# Designing a 66-residue minibinder against a LysM domain-containing protein

The residue that stands out at this site is a glutamate. It sits on a helix among greasy neighbors, so a binder has to answer a negative charge and cover a hydrophobic surface in the same small area. The target is a LysM domain-containing protein from Streptosporangiaceae, and the sequence shown may be one domain of it. All structures and binding outcomes here came from a prediction model, not from experiments.

Target sequence: MSDEPIEPPVRPETITVGPEESLWEIAEKYFEDGSLWERIYAANRDVIGDPHRLRQGVRLQLPMEIYPAHLRSVARAFDLERNDLASYVKDAMDELNAIGNFWGGGQPGTTFFKGEGGGTGYEAVSGQIAKGVDANLDGHEEISKRLRLMADRVQVTDWDNVTTILSVRPDK

Starting binder sequence: MSAEERRRLARLPPPLRPLYRFFLKFRERMEKAGLNSAPVQRFFRLIETFFEEFEKRWQKLLKLVN

That glutamate is the target's Glu81. In the starting design, the binder's Arg57 formed a salt bridge with it and with the target's Asp84, while the binder's Leu61 lay against Glu81, Ala77 and Phe78. Further along the binder's third helix, Phe54 covered the target's Leu85, Tyr88, Val89, Val133 and Asn136. The second helix placed Phe26 against the target's Phe112, Gly121, Tyr122 and Val125. Below, "the parent sequence" means the best design so far, and each mutant is compared with it.

## Phe50Ile

Phe50, on the binder's third helix, rested against the target's Ile129 and Val133. This mutation swapped its aromatic ring for a smaller, branched side chain.

The mutant was predicted to strengthen binding and became the parent sequence. Ile50 now touched the target's Ala92, while the binder's Phe23 picked up Ile129 and its Leu16 moved from Gly132 to Val133. The likely reason is size: isoleucine stays greasy but takes less room beside a small alanine.

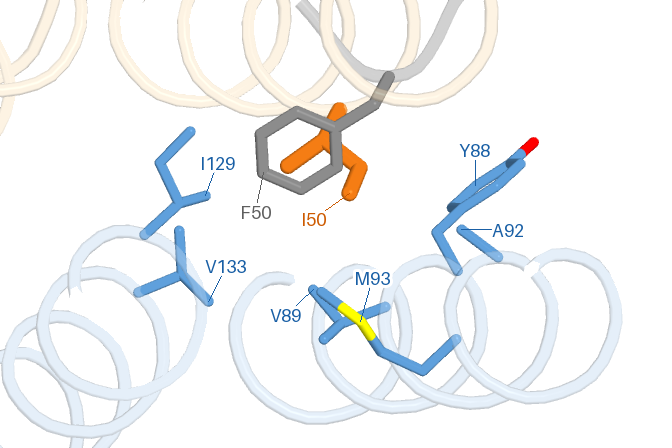
Close-up of Phe50Ile, with the old side chain in gray, the new one in orange and the target's residues, including Ala92, Ile129 and Val133, in blue. Throughout, dashed lines are the polar contacts of just the one model drawn; only those that persist from model to model count as bonds in the text.

## Phe22Leu/Leu61Tyr

Phe22, on the second helix, contacted the target's Val125 and Gln128. Leu61, near the end of the third, contacted Ala77, Phe78 and Glu81. The first mutation shortened a greasy side chain; the second brought in a larger ring with a hydroxyl.

This mutant was predicted to weaken binding strongly, so the parent sequence stayed. The model gave no reliable placement for either new side chain, leaving no contacts to interpret. Tyrosine's extra bulk and polarity at position 61 may be to blame, but this pair alone could not show it.

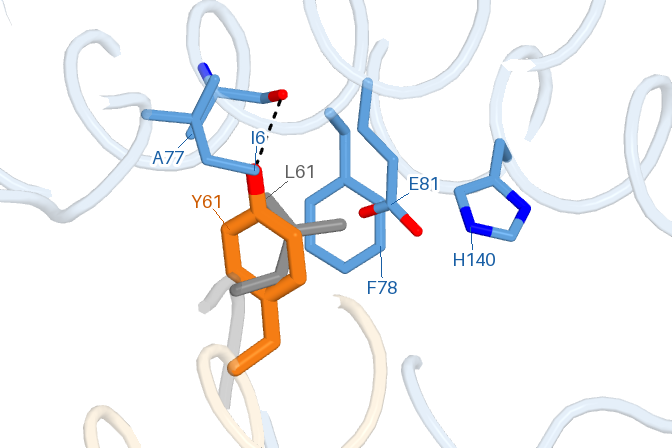
Close-up of Leu61Tyr, drawn with the target's Ala77, Phe78, Glu81 and His140.

## Arg42Gln/Arg57Leu

Both arginines sat on the third helix and met acids. Arg42 formed a salt bridge with the target's Glu95 and also touched Ile99. Arg57 bridged Glu81 and Asp84 and lay along Leu85. The mutant removed both positive charges, leaving a neutral polar side chain at 42 and a greasy one at 57.

Binding was predicted to weaken strongly, and the parent sequence was kept. Neither new residue had a trustworthy position. Losing two positive charges opposite acidic residues is a plausible cause, though the pair did not show which loss mattered more.

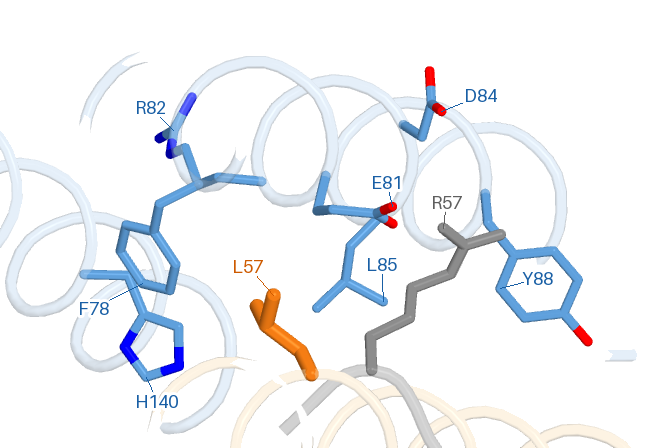
Close-up of Arg57Leu, drawn with the target's Glu81, Asp84, Leu85 and His140.

## Glu53Lys/Arg57Leu

The same Arg57 mutation appeared here with a different partner. Glu53, one helical turn before Arg57, touched the target's Tyr88. Glu53Lys reversed its charge, while Arg57Leu again gave up the salt bridges to Glu81 and Asp84.

Predicted binding was about unchanged, and the parent sequence carried on. Lys53 reached the target's Leu85 as well as Tyr88, and Leu57 lay against Phe78, Glu81 and His140. Leucine's new greasy contact with Phe78 may have offset the lost charge pairing, but any help from Lys53 could not be separated out.

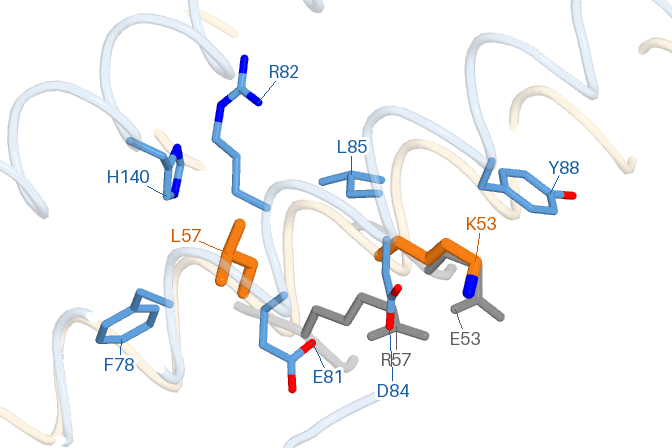
Close-up of Arg57Leu and Glu53Lys, drawn with the target's Phe78, Glu81, Leu85, Tyr88 and His140.

## Leu19Phe/Arg57Lys

Leu19, on the second helix, touched the target's Gln128 and Gly132; the mutation replaced it with a larger aromatic side chain. Arg57, bridging Glu81 and Asp84, became lysine, which kept the positive charge.

The mutant was predicted to weaken binding, and the parent sequence remained in place. Phe19 kept the contacts of Leu19, and Lys57 still formed salt bridges with both acids, though it no longer lay against Asp84. These small differences do not explain the result. The added bulk at position 19 is one possibility.

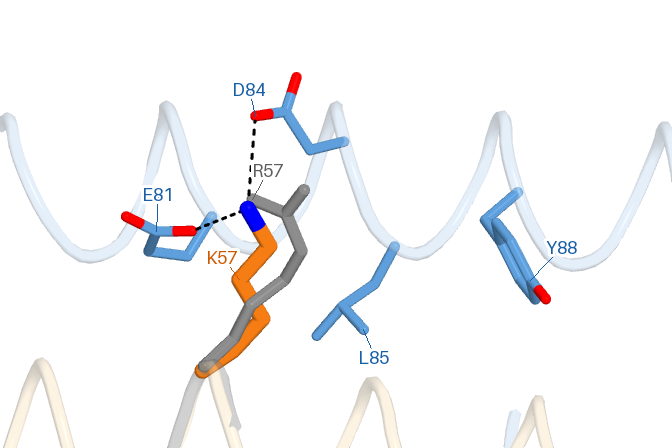
Close-up of Arg57Lys, drawn with the target's Glu81, Asp84, Leu85 and Tyr88.

## Lys60Glu/Leu61Phe

Lys60 formed a salt bridge with the target's Glu81, and its neighbor Leu61 covered Ala77, Phe78 and Glu81. The first mutation turned a positive charge negative; the second put an aromatic ring in place of leucine.

Binding was predicted to weaken strongly, so the parent sequence was retained. No dependable placement emerged for either residue. Glu60 would have put a negative charge near the target's own glutamate, and repulsion is a reasonable inference, but Phe61 may have contributed too.

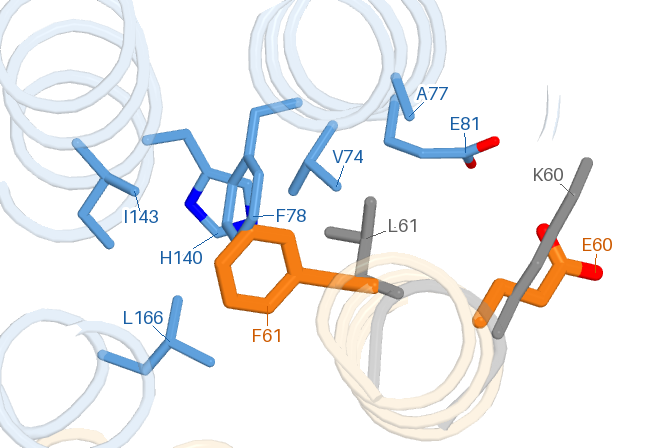
Close-up of Leu61Phe and Lys60Glu, with the mutant laid onto the earlier design's pose and the target's Ala77, Phe78, Glu81 and His140 drawn.

## Phe54Leu/Leu61Ile

Phe54, on the third helix, touched the target's Leu85, Val89, Val133, Asn136 and Leu137. Leu61 lay against Ala77, Phe78 and Glu81. Both mutations kept the side chains greasy, with the first removing a ring and the second moving a branch.

This mutant was predicted to weaken binding strongly, and the parent sequence did not change. Leu54 kept only Leu85, while Ile61 lost Ala77 but held Phe78 and Glu81. The larger loss was at position 54, where leucine was probably too small to cover what the ring had covered.

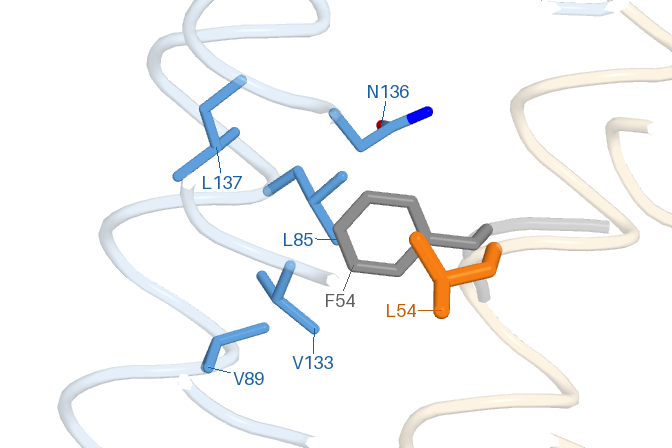
Close-up of Phe54Leu, drawn with the target's Leu85, Val89, Val133, Asn136 and Leu137.

## Phe54Ile/Arg57Leu

Here Phe54, with its contacts from the target's Leu85 to Leu137, became the smaller isoleucine. Arg57, paired with Glu81 and Asp84, became leucine.

Binding was again predicted to weaken strongly, leaving the parent sequence as it was. Neither new side chain was placed with confidence. Loss of the ring at position 54 is a likely contributor, since Arg57Leu had been tolerated beside Glu53Lys, but the two effects were not isolated.

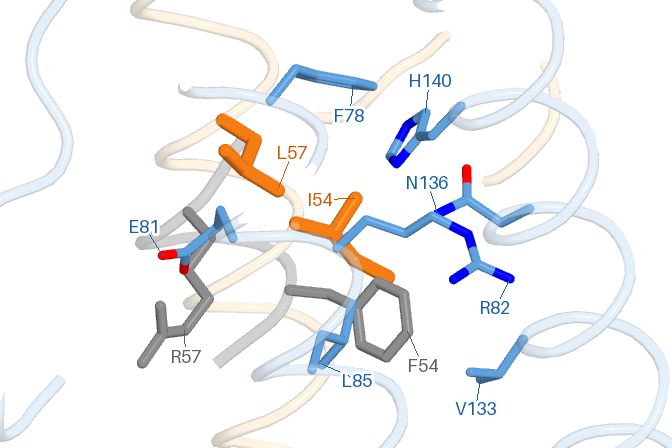
Close-up of Arg57Leu and Phe54Ile, drawn with the target's Glu81, Leu85, Val133, Asn136 and His140.

## Phe22Leu/Val65Ile

Phe22Leu returned, again replacing a ring that touched the target's Val125 and Gln128. Its partner was at Val65, near the binder's C-terminus, which touched Trp159 and Leu166. Val65Ile made that side chain slightly larger without making it polar.

The mutant was predicted to strengthen binding, and both mutations entered the parent sequence. Leu22 kept both of the ring's contacts, and Ile65 moved to the target's Phe78. The added greasy reach at 65 may have helped, though neither mutation was tested alone. The result also makes Leu61Tyr the likelier culprit in the earlier Phe22Leu pair.

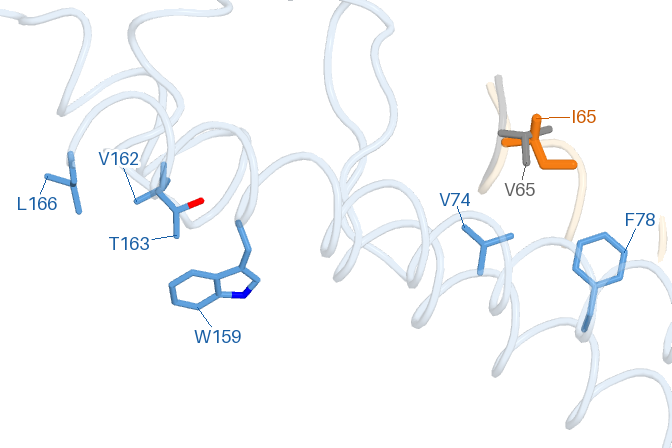
Close-up of Val65Ile, drawn with the target's Phe78, Trp159 and Leu166.

## Arg42Lys/Arg57His

Arg42 still bridged the target's Glu95 and touched Ile99, while Arg57 bridged Glu81 and Asp84. Arg42Lys kept a positive charge; Arg57His brought in a smaller ring that can carry a charge or remain neutral.

Predicted binding was about unchanged, so the parent sequence stood. Lys42 touched the same two residues without a recorded salt bridge. His57 hydrogen-bonded to Glu81 and stayed against Asp84 and Leu85. Polar side chains that kept the arginines' neighbors were probably adequate substitutes.

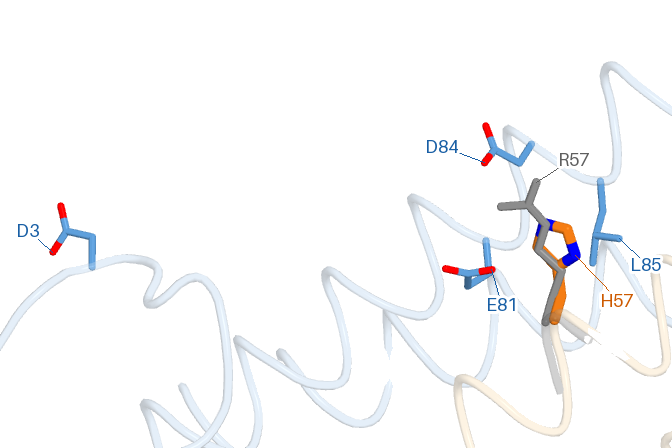
Close-up of Arg57His, drawn with the target's Glu81, Asp84 and Leu85.

## Lys60Arg

Lys60 formed a salt bridge with the target's Glu81. This single mutation exchanged one positively charged side chain for another.

Binding was predicted to stay about the same, and the parent sequence kept its lysine. Arg60 made the same contact and the same salt bridge. The preserved charge probably accounts for the even result.

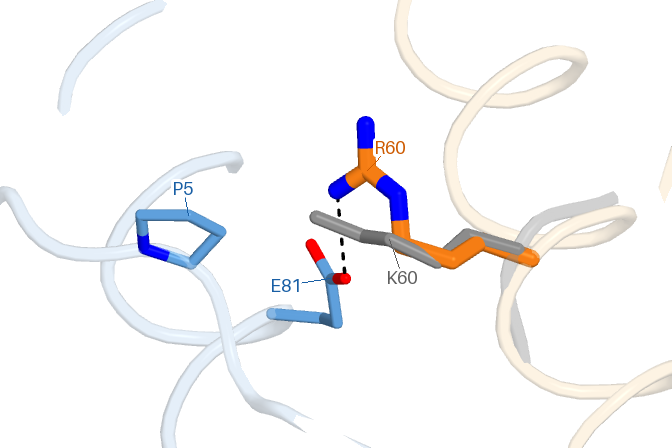
Close-up of Lys60Arg, drawn with the target's Pro5 and Glu81.

## Phe26Ile/Phe54Tyr

Phe26, on the second helix, touched the target's Phe112, Gly121, Tyr122 and Val125. Phe54 covered Leu85, Val89, Val133, Asn136 and Leu137. The first mutation removed a ring; the second kept one but added a hydroxyl.

The mutant was predicted to weaken binding strongly and was not carried forward. Ile26 lost Gly121 and Tyr122, and Tyr54 lost Val133 and Leu137. Less greasy coverage at both positions is the likely reason, with the blame still shared between them.

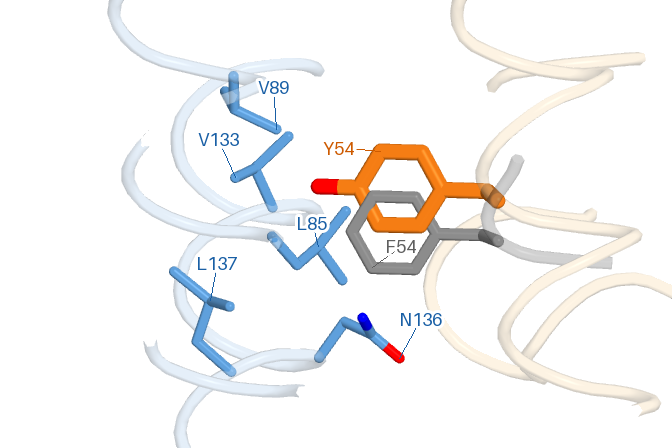
Close-up of Phe54Tyr, drawn with the target's Leu85, Val89, Val133, Asn136 and Leu137.

## Leu35His/Leu46Ile

Leu35, in the loop between the binder's second and third helices, touched the target's Pro108 and Phe112. Leu46, on the third helix, touched Ala92, Glu95 and Leu96. One mutation introduced a polar ring; the other changed only the shape of a greasy side chain.

This mutant was predicted to strengthen binding and became the parent sequence. His35 kept Phe112 but lost Pro108, Ile46 kept all its predecessor's contacts, and the binder's Phe23 regained Ile129. The contacts do not clearly explain the gain or assign it to either mutation.

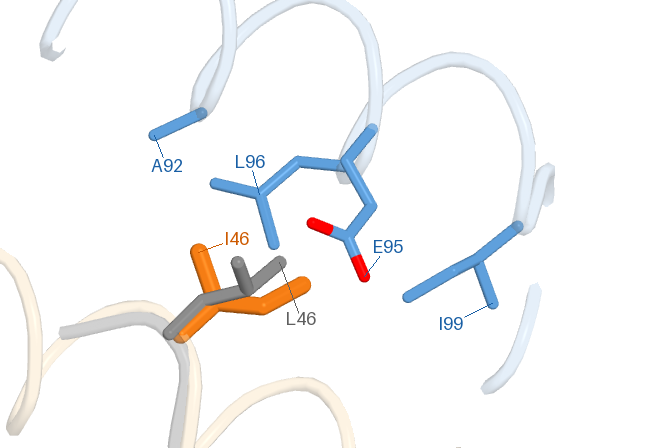
Close-up of Leu46Ile, drawn with the target's Ala92, Glu95, Leu96 and Ile99.

## His35Arg

The new His35 rested on the target's Phe112. This mutation replaced its ring with a longer, positively charged side chain.

Predicted binding was about unchanged, and histidine stayed in the parent sequence. Arg35 held Phe112, and its side chain hydrogen-bonded to the backbone of the target's Trp103. Elsewhere, the binder's Phe23 lost Ile129 and its Trp58 lost Phe78, which may have offset the new bond.

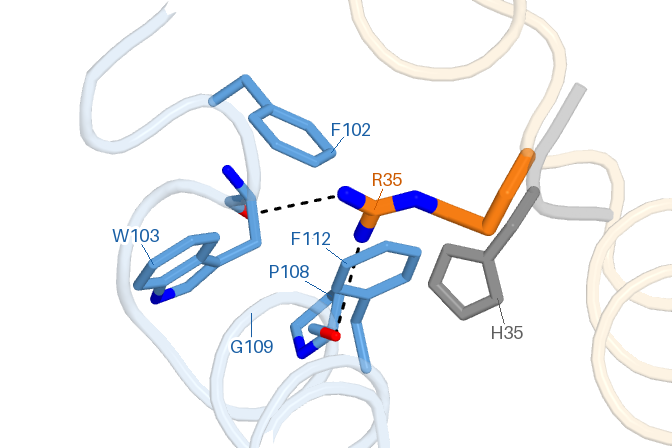
Close-up of His35Arg, drawn with the target's Phe102, Trp103, Pro108 and Phe112.

## Val40Thr/Arg57Phe

Val40, early in the third helix, touched the target's Phe102 and Phe112. Arg57 still bridged Glu81 and Asp84. Val40Thr added a hydroxyl to a small side chain, and Arg57Phe replaced a charge with a greasy ring.

The mutant was predicted to weaken binding, so the parent sequence persisted. Thr40 lost Phe112. Phe57 touched Glu81, Arg82, Leu85 and His140, but it could not form salt bridges. The missing charge opposite two acids is a likely part of the cause, with an unknown share from Thr40.

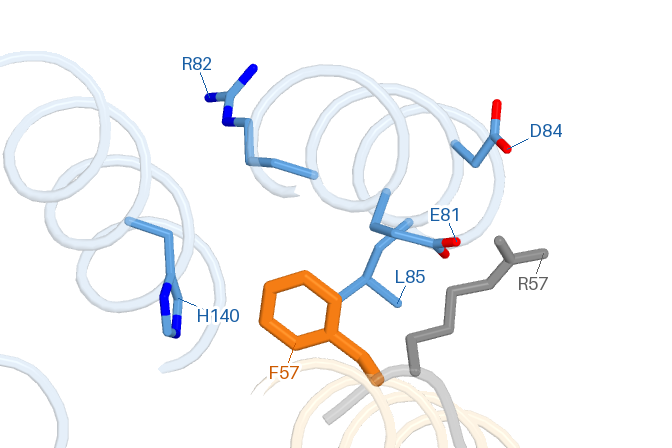
Close-up of Arg57Phe, drawn with the target's Glu81, Arg82, Asp84, Leu85 and His140.

## Pro15Asn/Pro39Gly

Pro15, at the start of the second helix, made only marginal contact with the target's Asn136. Pro39, at the start of the third, lay against Phe102. One mutation supplied a polar side chain that can hydrogen-bond; the other removed nearly all of the side chain.

The mutant was predicted to strengthen binding, and both mutations were carried forward. Asn15 hydrogen-bonded to Asn136 and, through its side chain, to the backbone of Gly132. Gly39 all but lost Phe102, though the binder's Phe43 gained Phe112. The new hydrogen bonds are the plainest explanation, but glycine's share is unknown.

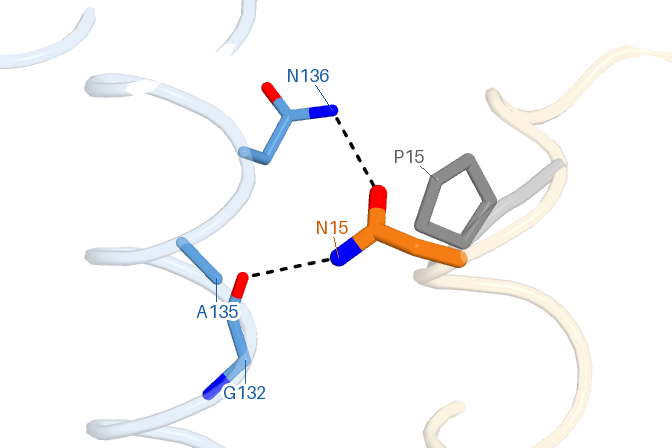
Close-up of Pro15Asn, drawn with the target's Gly132, Ala135 and Asn136.

## The final sequence

The Pro15Asn/Pro39Gly mutant was the best design overall. Compared with the start, it also carried Phe22Leu, Leu35His, Leu46Ile, Phe50Ile and Val65Ile, and it was predicted to bind far more strongly.

Final binder sequence: MSAEERRRLARLPPNLRPLYRLFLKFRERMEKAGHNSAGVQRFFRIIETIFEEFEKRWQKLLKLIN

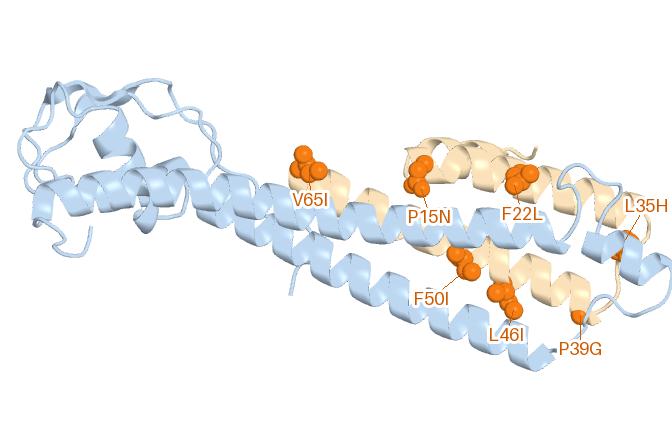
The whole final complex, with the target in pale blue, the binder in pale orange and the side chains that differ from the start as orange spheres.

## What this target wants from a binder

The predictions favor a greasy core framed by positive charge. At position 54, they favored phenylalanine against the target's Leu85, Val89, Val133 and Leu137: leucine, isoleucine and tyrosine all appeared in strongly weakened mutants, though always with a partner mutation. Leucine at 61, against Ala77 and Phe78, followed the same pattern, and the case against tyrosine there is the clearest. Phe26 also looks worth keeping, on thinner evidence.

Large rings were not favored everywhere. Isoleucine at 50 was better on its own, while leucine at 22 and isoleucine at 46 and 65 came with gains in pairs.

Near Glu81 and Asp84, the predictions favor a positive charge at 60, where lysine and arginine were equivalent, and arginine at 57. No replacement at 57 improved predicted binding, although histidine and leucine each held level in one pairing. At 42, facing Glu95, arginine or lysine is the safer choice; glutamine appeared only in a strongly weakened pair.

At the edges, polar side chains can serve. Asparagine at 15 could hydrogen-bond near Gly132 and Asn136, and histidine or arginine at 35 could rest on Phe112. The main things to avoid are shrinking or adding polarity at 54, enlarging 61, and placing a negative charge beside Glu81, with the last resting on a single paired mutant.